Side-chain preferences of a minibinder against FliW

The surface covered on the flagellar assembly factor FliW ran across two exposed strand edges, the hydrophobic patches beside them and several loops bearing acidic residues. A 65-residue minibinder lay along it, presenting a short strand, a helix, an extended loop and two further helices.

Target sequence: MRVETTRFGPLEIEEATVLYLDRGLLGFGQYHRYVLLQSDENSPFRWLQCLDEPSLAFVVADPLQWFPDYTVHLSDADAAELELTGPDDAGICVVVTLPSRLEEMTANLLGPIIINVRTRRAAQVVLDDPRYHTRHPLVSGAPQRVPSAA

Starting binder sequence: MIEITAEAYRNRWRRMRSVELDLEKMSDEQFETFYDIMAMLKEAGFPGMAPYFDKIRAERERRRR

Folding the sequences together gives this model.
């Protein structure tokens, strides 16, 4: 299918690449169809592009690059919605906030996007873990650690 | 409940299907914005970005000729 985007121009999208978010993203609950875009397969960054709103896209990241101890406890209700039966088919990405100042670049570890890589169903879930918040720094001077729960 | 750790997840990043961007199909304005964002992301310390950023820089030079 052909999809218009404000940032990348027109794209050709295969159905097999479409992600389905029944609940949408927080603040954007009316939009349900997204695609991941990449400029390099080895990059820890991709773009999450809405198919139904050309101007709506997010930078997302692989949290492993910065947060090796990052752990998601997925509730039974969320797992059922995503048709997940175990962690083997679960993908994780986190939304990155791109500020005007590089040192203010952050990742939202509290609200990861969980993807069933087999079914292409996805959801943004809000974790109940005091280690995580919405603005974890990514840039130099910000250590790649998440404090242990205390 | 399902527990997903970053370590157990490592190979699954590649399993998340993505569409490859074609840099040449962007307008000059789109490309310059994309270039600025990718330069910012490179500074976030991703080691694999340097070779890919060379491709982006080469495309910028092609457009300026």
């Amino acid at each position: 299918m052909r999809v218009e985007t404000t940032r990348f121009g027109p794209l050709e999208i295969e159905e097999a690449t479409v992600l389905y978010l029944d609940r949408g993203l927080l603040g954007f609950g009316q939009y349900h169809r997204y695609v991941l875009l990449q400029s390099d397969e080895n990059s820890p960054f991709r773009w999450l592009q809405c198919l139904d709103e050309p101007s709506l896209a997010f930078v997302v990241a692989d949290p492993l690059q910065w947060f090796p101890d990052y752990t998601v406890h997925l509730s039974d209700a969320d797992a059922a919605e995503l048709e997940l039966t175990g962690p083997d088919d679960a993908g994780i990405c986190v939304v990155v906030t791109l500020p005007s100042r590089l040192e203010e670049m952050t990742a939202n570890l509290l609200g990861p996007i969980i993807i069933n890589v087999r079914t292409r169903r996805a959801a943004q879930v809000v974790l109940d873990d005091p280690r995580y918040h919405t603005r974890h720094p990514l840039v130099s001077g910000a250590p790649q650690r998440v404090p242990s729960a205390a | 409940m399902i527990e997903i750790t970053a370590e157990a997840y490592r190979n699954r990043w590649r399993r998340m299907r993505s569409v490859e961007l074609d840099l040449e199909k962007m307008s000059d304005e789109q490309f310059e914005t994309f270039y600025d964002i990718m330069a910012m992301l490179k500074e976030a310390g991703f080691p694999g970005m340097a070779p890919y950023f060379d491709k982006i820089r080469a495309e910028r030079e092609r457009r300026r000729r």

Every verdict on binding below came from a prediction, and the structures too were computed rather than measured.

The first trial, M16Q, Q30M and E43W, scored far below the starting design. The binder's loop residue M16 had rested against target G91 and I115 and made a backbone hydrogen bond to R46, whereas glutamine only grazed them. Binder position 30 lost its hydrogen bond to target T6, and position 43 left target L102 for prolines in the target's tail. Any of these could have been costly.

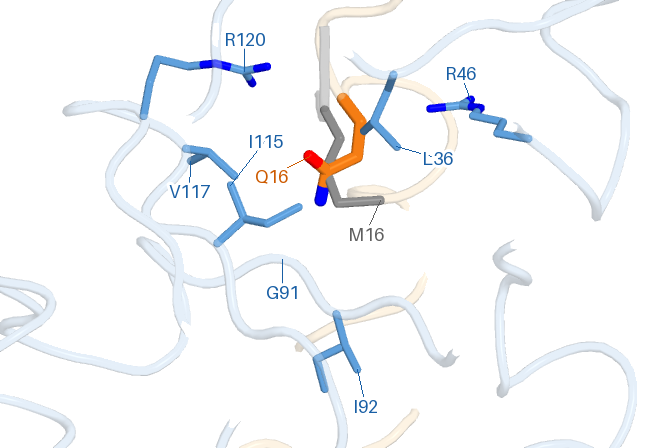
Binder edit M16Q near target R46, G91 and I115, with the old side chain gray, the new one orange and target residues blue. Dashes in these pictures mark polar contacts in a single prediction; the text follows the consensus of the predictions, so the two can differ.

R12A, L21F and Q30T together scored level with the start and were set aside. Alanine gave up a salt bridge to target D88 and threonine the bond to target T6, while phenylalanine added contact with target S39 and W47. Gains and losses may have cancelled.

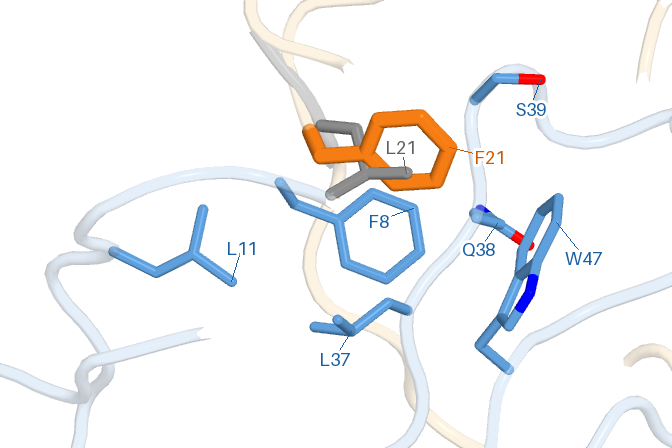
Binder edit L21F among target F8, L37, Q38 and W47.

For M1W with Q30T, the predicted effect was negative. Tryptophan at the binder's N-terminus added only target S75, while threonine in the second helix lost target T6 and F8. The shorter reach of threonine is a possible cause, although the preceding combination had tolerated it.

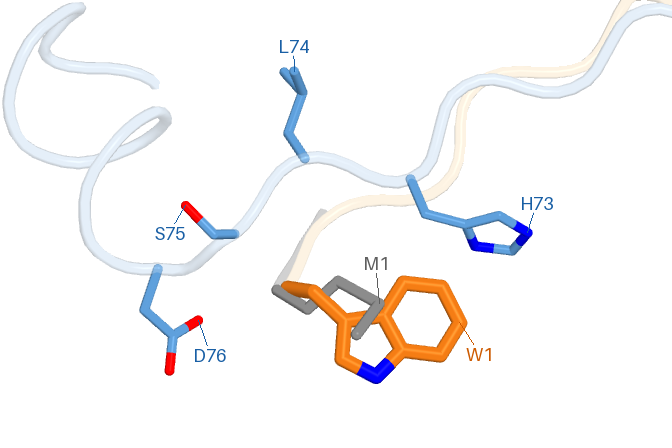
Binder edit M1W beside target H73, S75 and D76.

L41W and M49I scored above the start, and both were carried forward. In the binder's second helix, W41 kept leucine's contacts with target F45, V59 and M105 and also reached W47. Binder I49, in the third helix, merely brushed the target. A larger ring filling an aromatic, hydrophobic patch is the likelier explanation, though neither edit was tested alone.

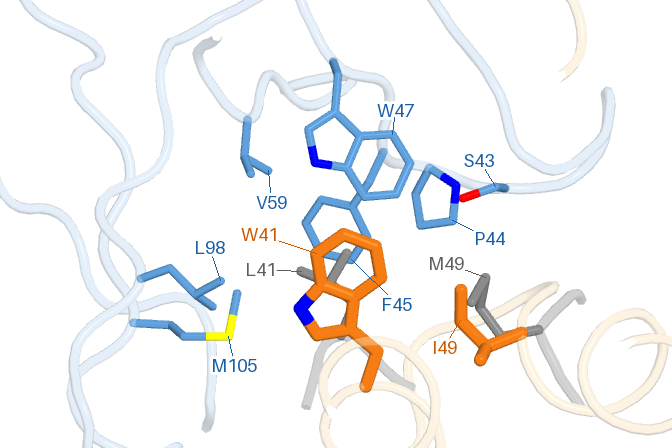
Binder edits L41W and M49I with target S43, F45, W47, V59 and M105.

T5S with E7R had a neutral predicted effect, leaving the best design so far unchanged. Binder position 5 stayed at the fringe of target Y70 and T71, and position 7 made no lasting contact with either charge.

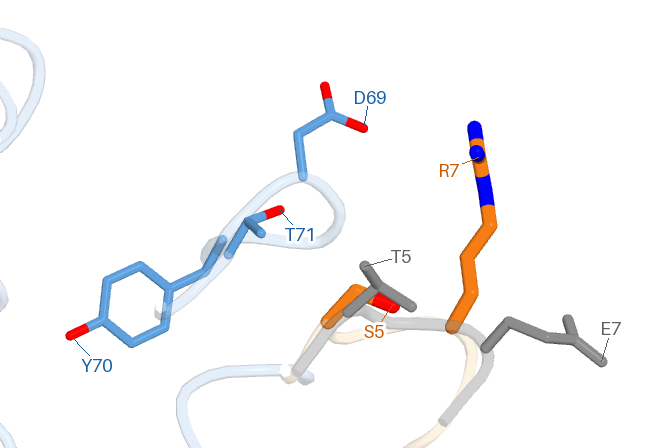
Binder edits T5S and E7R near target D69, Y70 and T71.

F46Y and Y52L scored about even with the best design so far and were not kept. In a binder loop, Y46 still lay against target F45 and W66 and added a hydrogen bond to the M105 backbone. Binder position 52 exchanged target S39 for S43. The extra bond brought no evident net benefit.

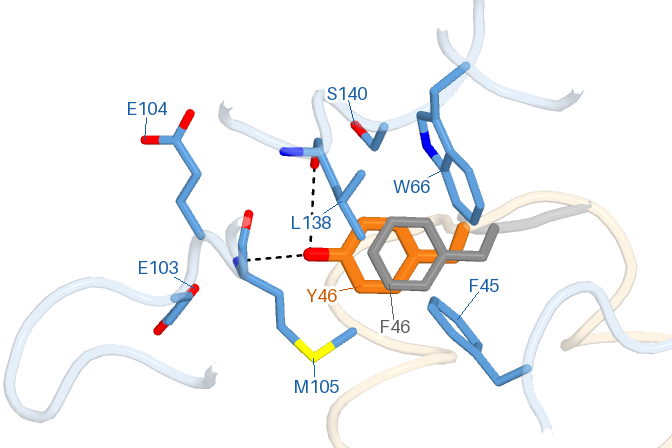
Binder edit F46Y among target F45, W66, M105 and S140.

The predicted effect of W13Y, L21M and K25N was negative. In the binder's first helix, W13 had spanned target P44, F45, R46, A61 and D62 and hydrogen-bonded to the S43 backbone. Tyrosine lost that bond and shifted toward target G91, I92 and C93. Binder M21 preserved leucine's contacts and N25 remained peripheral, so suspicion fell mainly on the smaller ring.

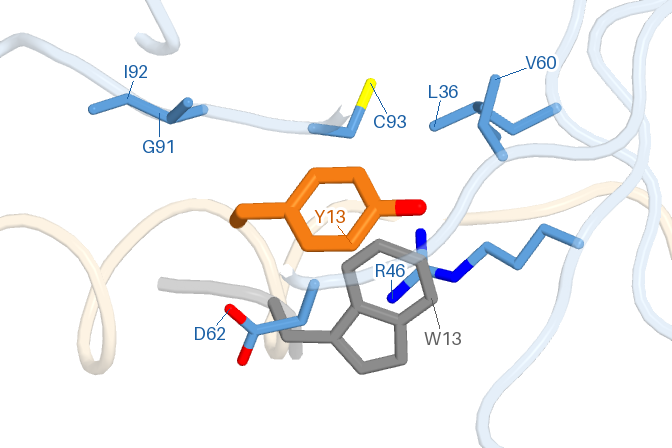
Binder edit W13Y with target R46, D62, I92 and C93.

Combined with R17D and S18V, W13Y again scored below the best design so far. Tyrosine bonded to the target P44 backbone this time but still missed F45, and valine, lacking a hydroxyl, lost serine's hydrogen bond to target R46. The two results suggested a preference for tryptophan without isolating it.

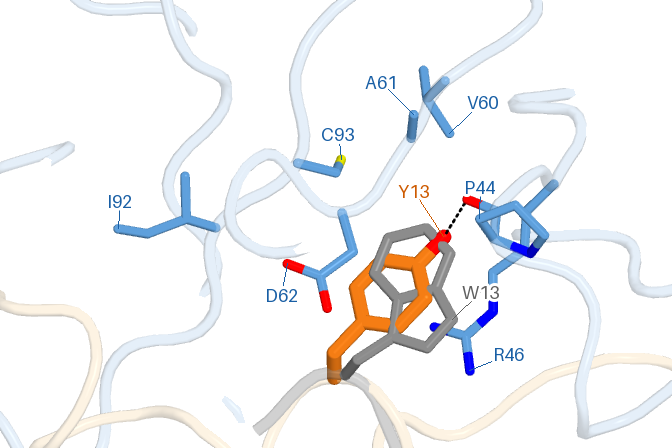
Binder edit W13Y with target P44, R46, A61 and D62.

E7R, Y9N and V19I had a positive predicted effect, and all three entered the best design so far. Binder R7 now formed a salt bridge with target D69 and a hydrogen bond to the P68 backbone. Where binder Y9 had leaned on target L64 and I92, asparagine hydrogen-bonded to D62 and the I92 backbone, plausibly suiting a partly polar site. Binder I19, one carbon larger than valine, added target V35. Since E7R had made no contact in its earlier trial, any contribution from it probably depended on the accompanying edits.

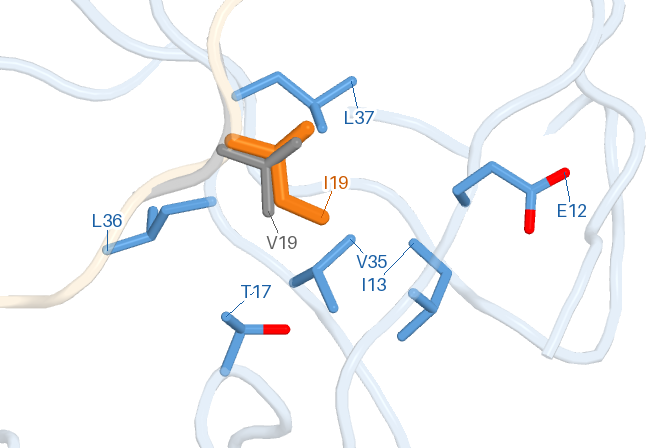
Binder edit V19I among target I13, T17, V35 and L37.

R17G with Y52E scored on a par with this new design, which was retained. Glycine removed the binder loop's salt bridge to target E14, while glutamate in the third helix hydrogen-bonded to target S39 and S43. Either the changes offset each other or neither mattered much.

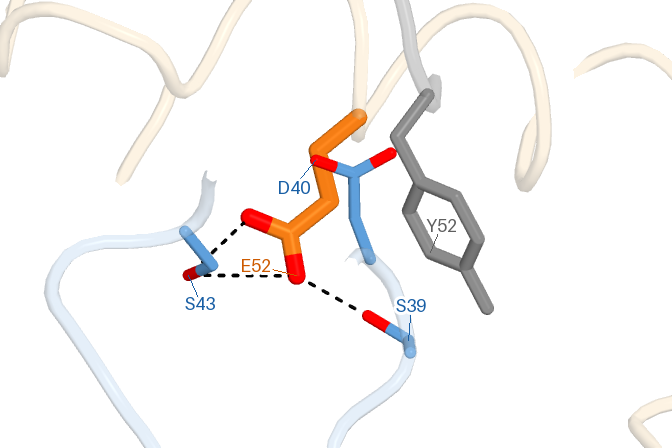
Binder edit Y52E beside target S39, D40 and S43.

R17S, I19F and L21W had a strongly negative predicted effect. Binder I19 and L21 had paired their backbones with target L36 and Q38, much as a neighbouring strand would. With the aromatic replacements, position 19 lost its bond to target L36 and its contacts with T17 and V35, and position 21 lost its bond to target Q38. The bulky rings probably pushed the loop out of alignment, although serine also forfeited the salt bridge to target E14.

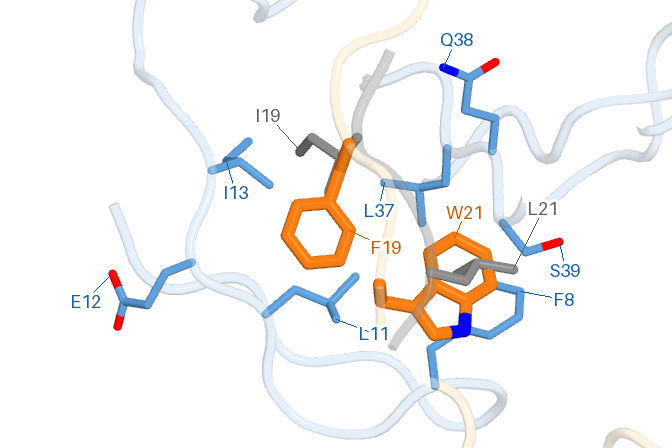
Binder edits I19F and L21W with target F8, I13, L37 and Q38.

For I4V with Y52E, the predicted effect was neutral, and neither was adopted. Valine in the binder's strand kept the backbone pairing with target V72 and still touched L74, A90 and I92, though no longer I114. Binder E52 again bonded to target S39 and S43. A slightly smaller aliphatic residue thus seemed acceptable here.

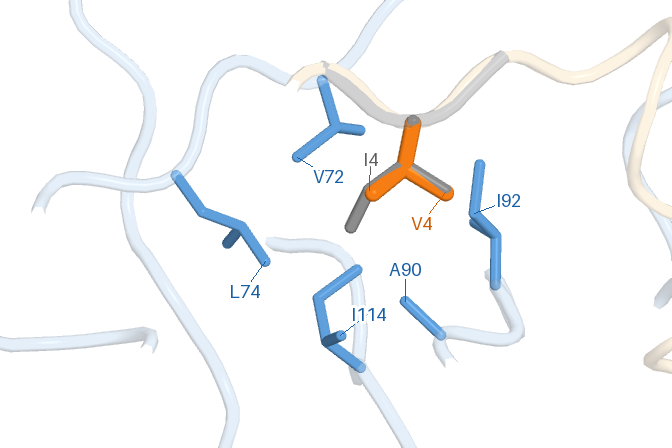
Binder edit I4V among target V72, L74, I92 and I114.

N9Y, P47D and Y52T scored below the best design so far. Restoring tyrosine at binder position 9 traded the hydrogen bonds to target D62 and I92 for contact with L64. Aspartate lost proline's close fit against target P44 and Q65, while threonine gained a hydrogen bond to target D40. The result was consistent with a preference for asparagine, but removing the rigid loop proline could also explain it.

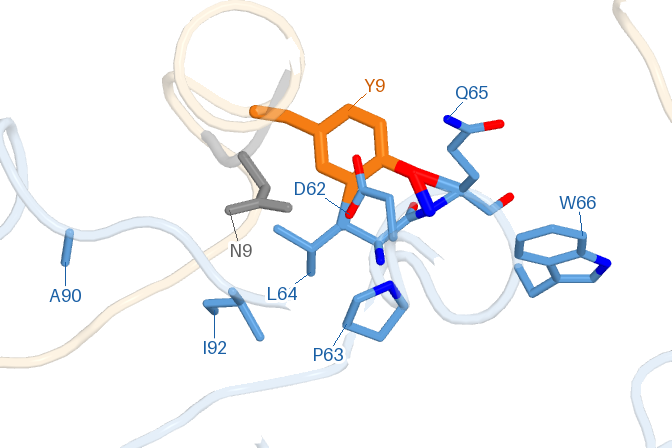
Binder edit N9Y near target D62, L64 and I92.

With M16L, I19T and M40A, the predicted effect was negative. Binder T19 maintained the backbone pairing but lost target T17 and V35, placing a hydroxyl in largely hydrophobic surroundings. Binder L16 no longer reached target G91 and C93, whereas binder A40 still touched target L102. Poorer packing along the loop was the probable cause.

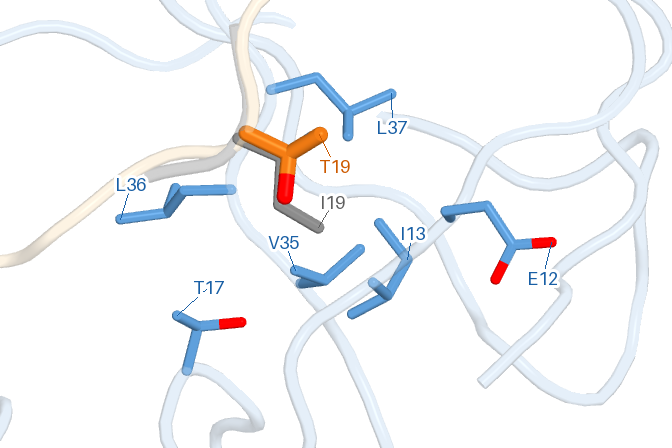
Binder edit I19T among target I13, T17, V35 and L37.

R17K and F34V scored much the same as the best design so far and were dropped. Lysine stayed against target T17 without the salt bridge to E14, and valine in the second helix kept target F8 but lost W47. Neither lost interaction appeared essential.

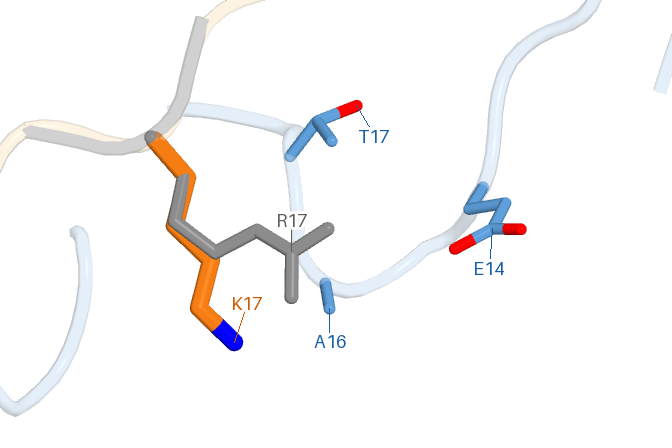
Binder edit R17K beside target E14, A16 and T17.

I2F, E3R and R10K made no appreciable predicted difference and were not retained. In the binder's strand, phenylalanine reproduced isoleucine's contacts, including the backbone pairing with target L74, and arginine stayed against target T71 and H73 but lost the hydrogen bond to the latter. Binder K10 touched target L64 as arginine had. The largely preserved contacts may explain this tolerance.

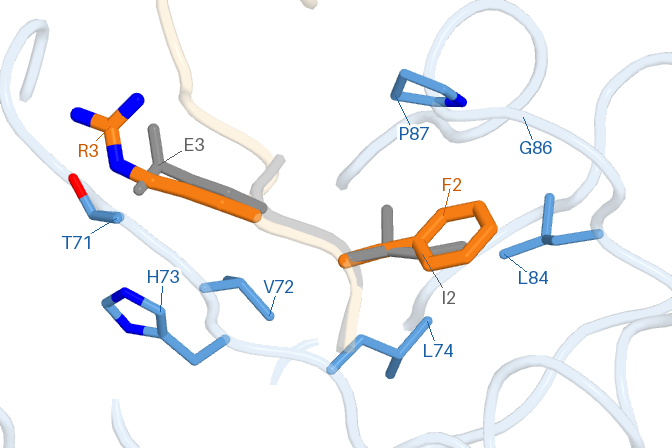
Binder edits I2F and E3R with target T71, H73, L74 and L84.

The best design overall therefore carried E7R, Y9N, V19I, L41W and M49I. It scored far above the start, and its interface was predicted with confidence.

Final binder sequence: MIEITARANRNRWRRMRSIELDLEKMSDEQFETFYDIMAMWKEAGFPGIAPYFDKIRAERERRRR

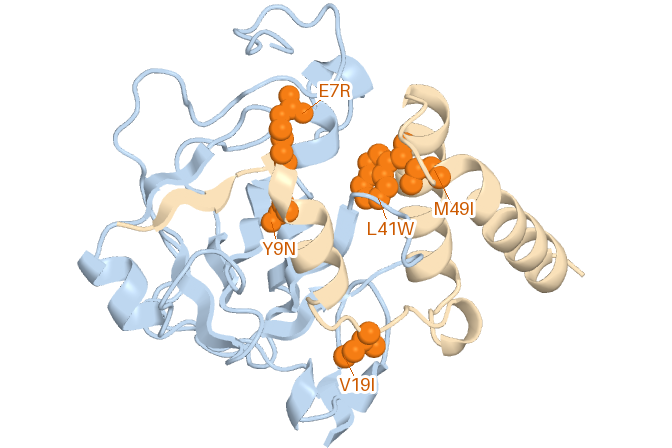
The whole final complex, with the target pale blue, the binder pale orange and the side chains that differ from the start as orange spheres.

Taken together, the predictions favored a binder that paired its backbone with both target strand edges, through positions 2 and 4 at target L74 and V72, and positions 19 and 21 at target L36 and Q38. These binder positions suited hydrophobic side chains, with some latitude in size at 2, 4 and 21 and a branched aliphatic residue at 19. Between them, the favored binder had arginine at 7 near target D69, a small hydrogen-bonding residue at 9 facing target D62, tryptophan at 13 and methionine at 16. A second tryptophan, at 41, covered the patch around target F45 and W47. Binder positions 17 and 52 accepted varied chemistry.

Because the edits came in groups, these assignments remained inferences. With that caution, the predictions argued against polar residues at binder positions 16 and 19, a smaller ring at 13, and bulky aromatics at 19 and 21 together, where added size came at the expense of backbone hydrogen bonds.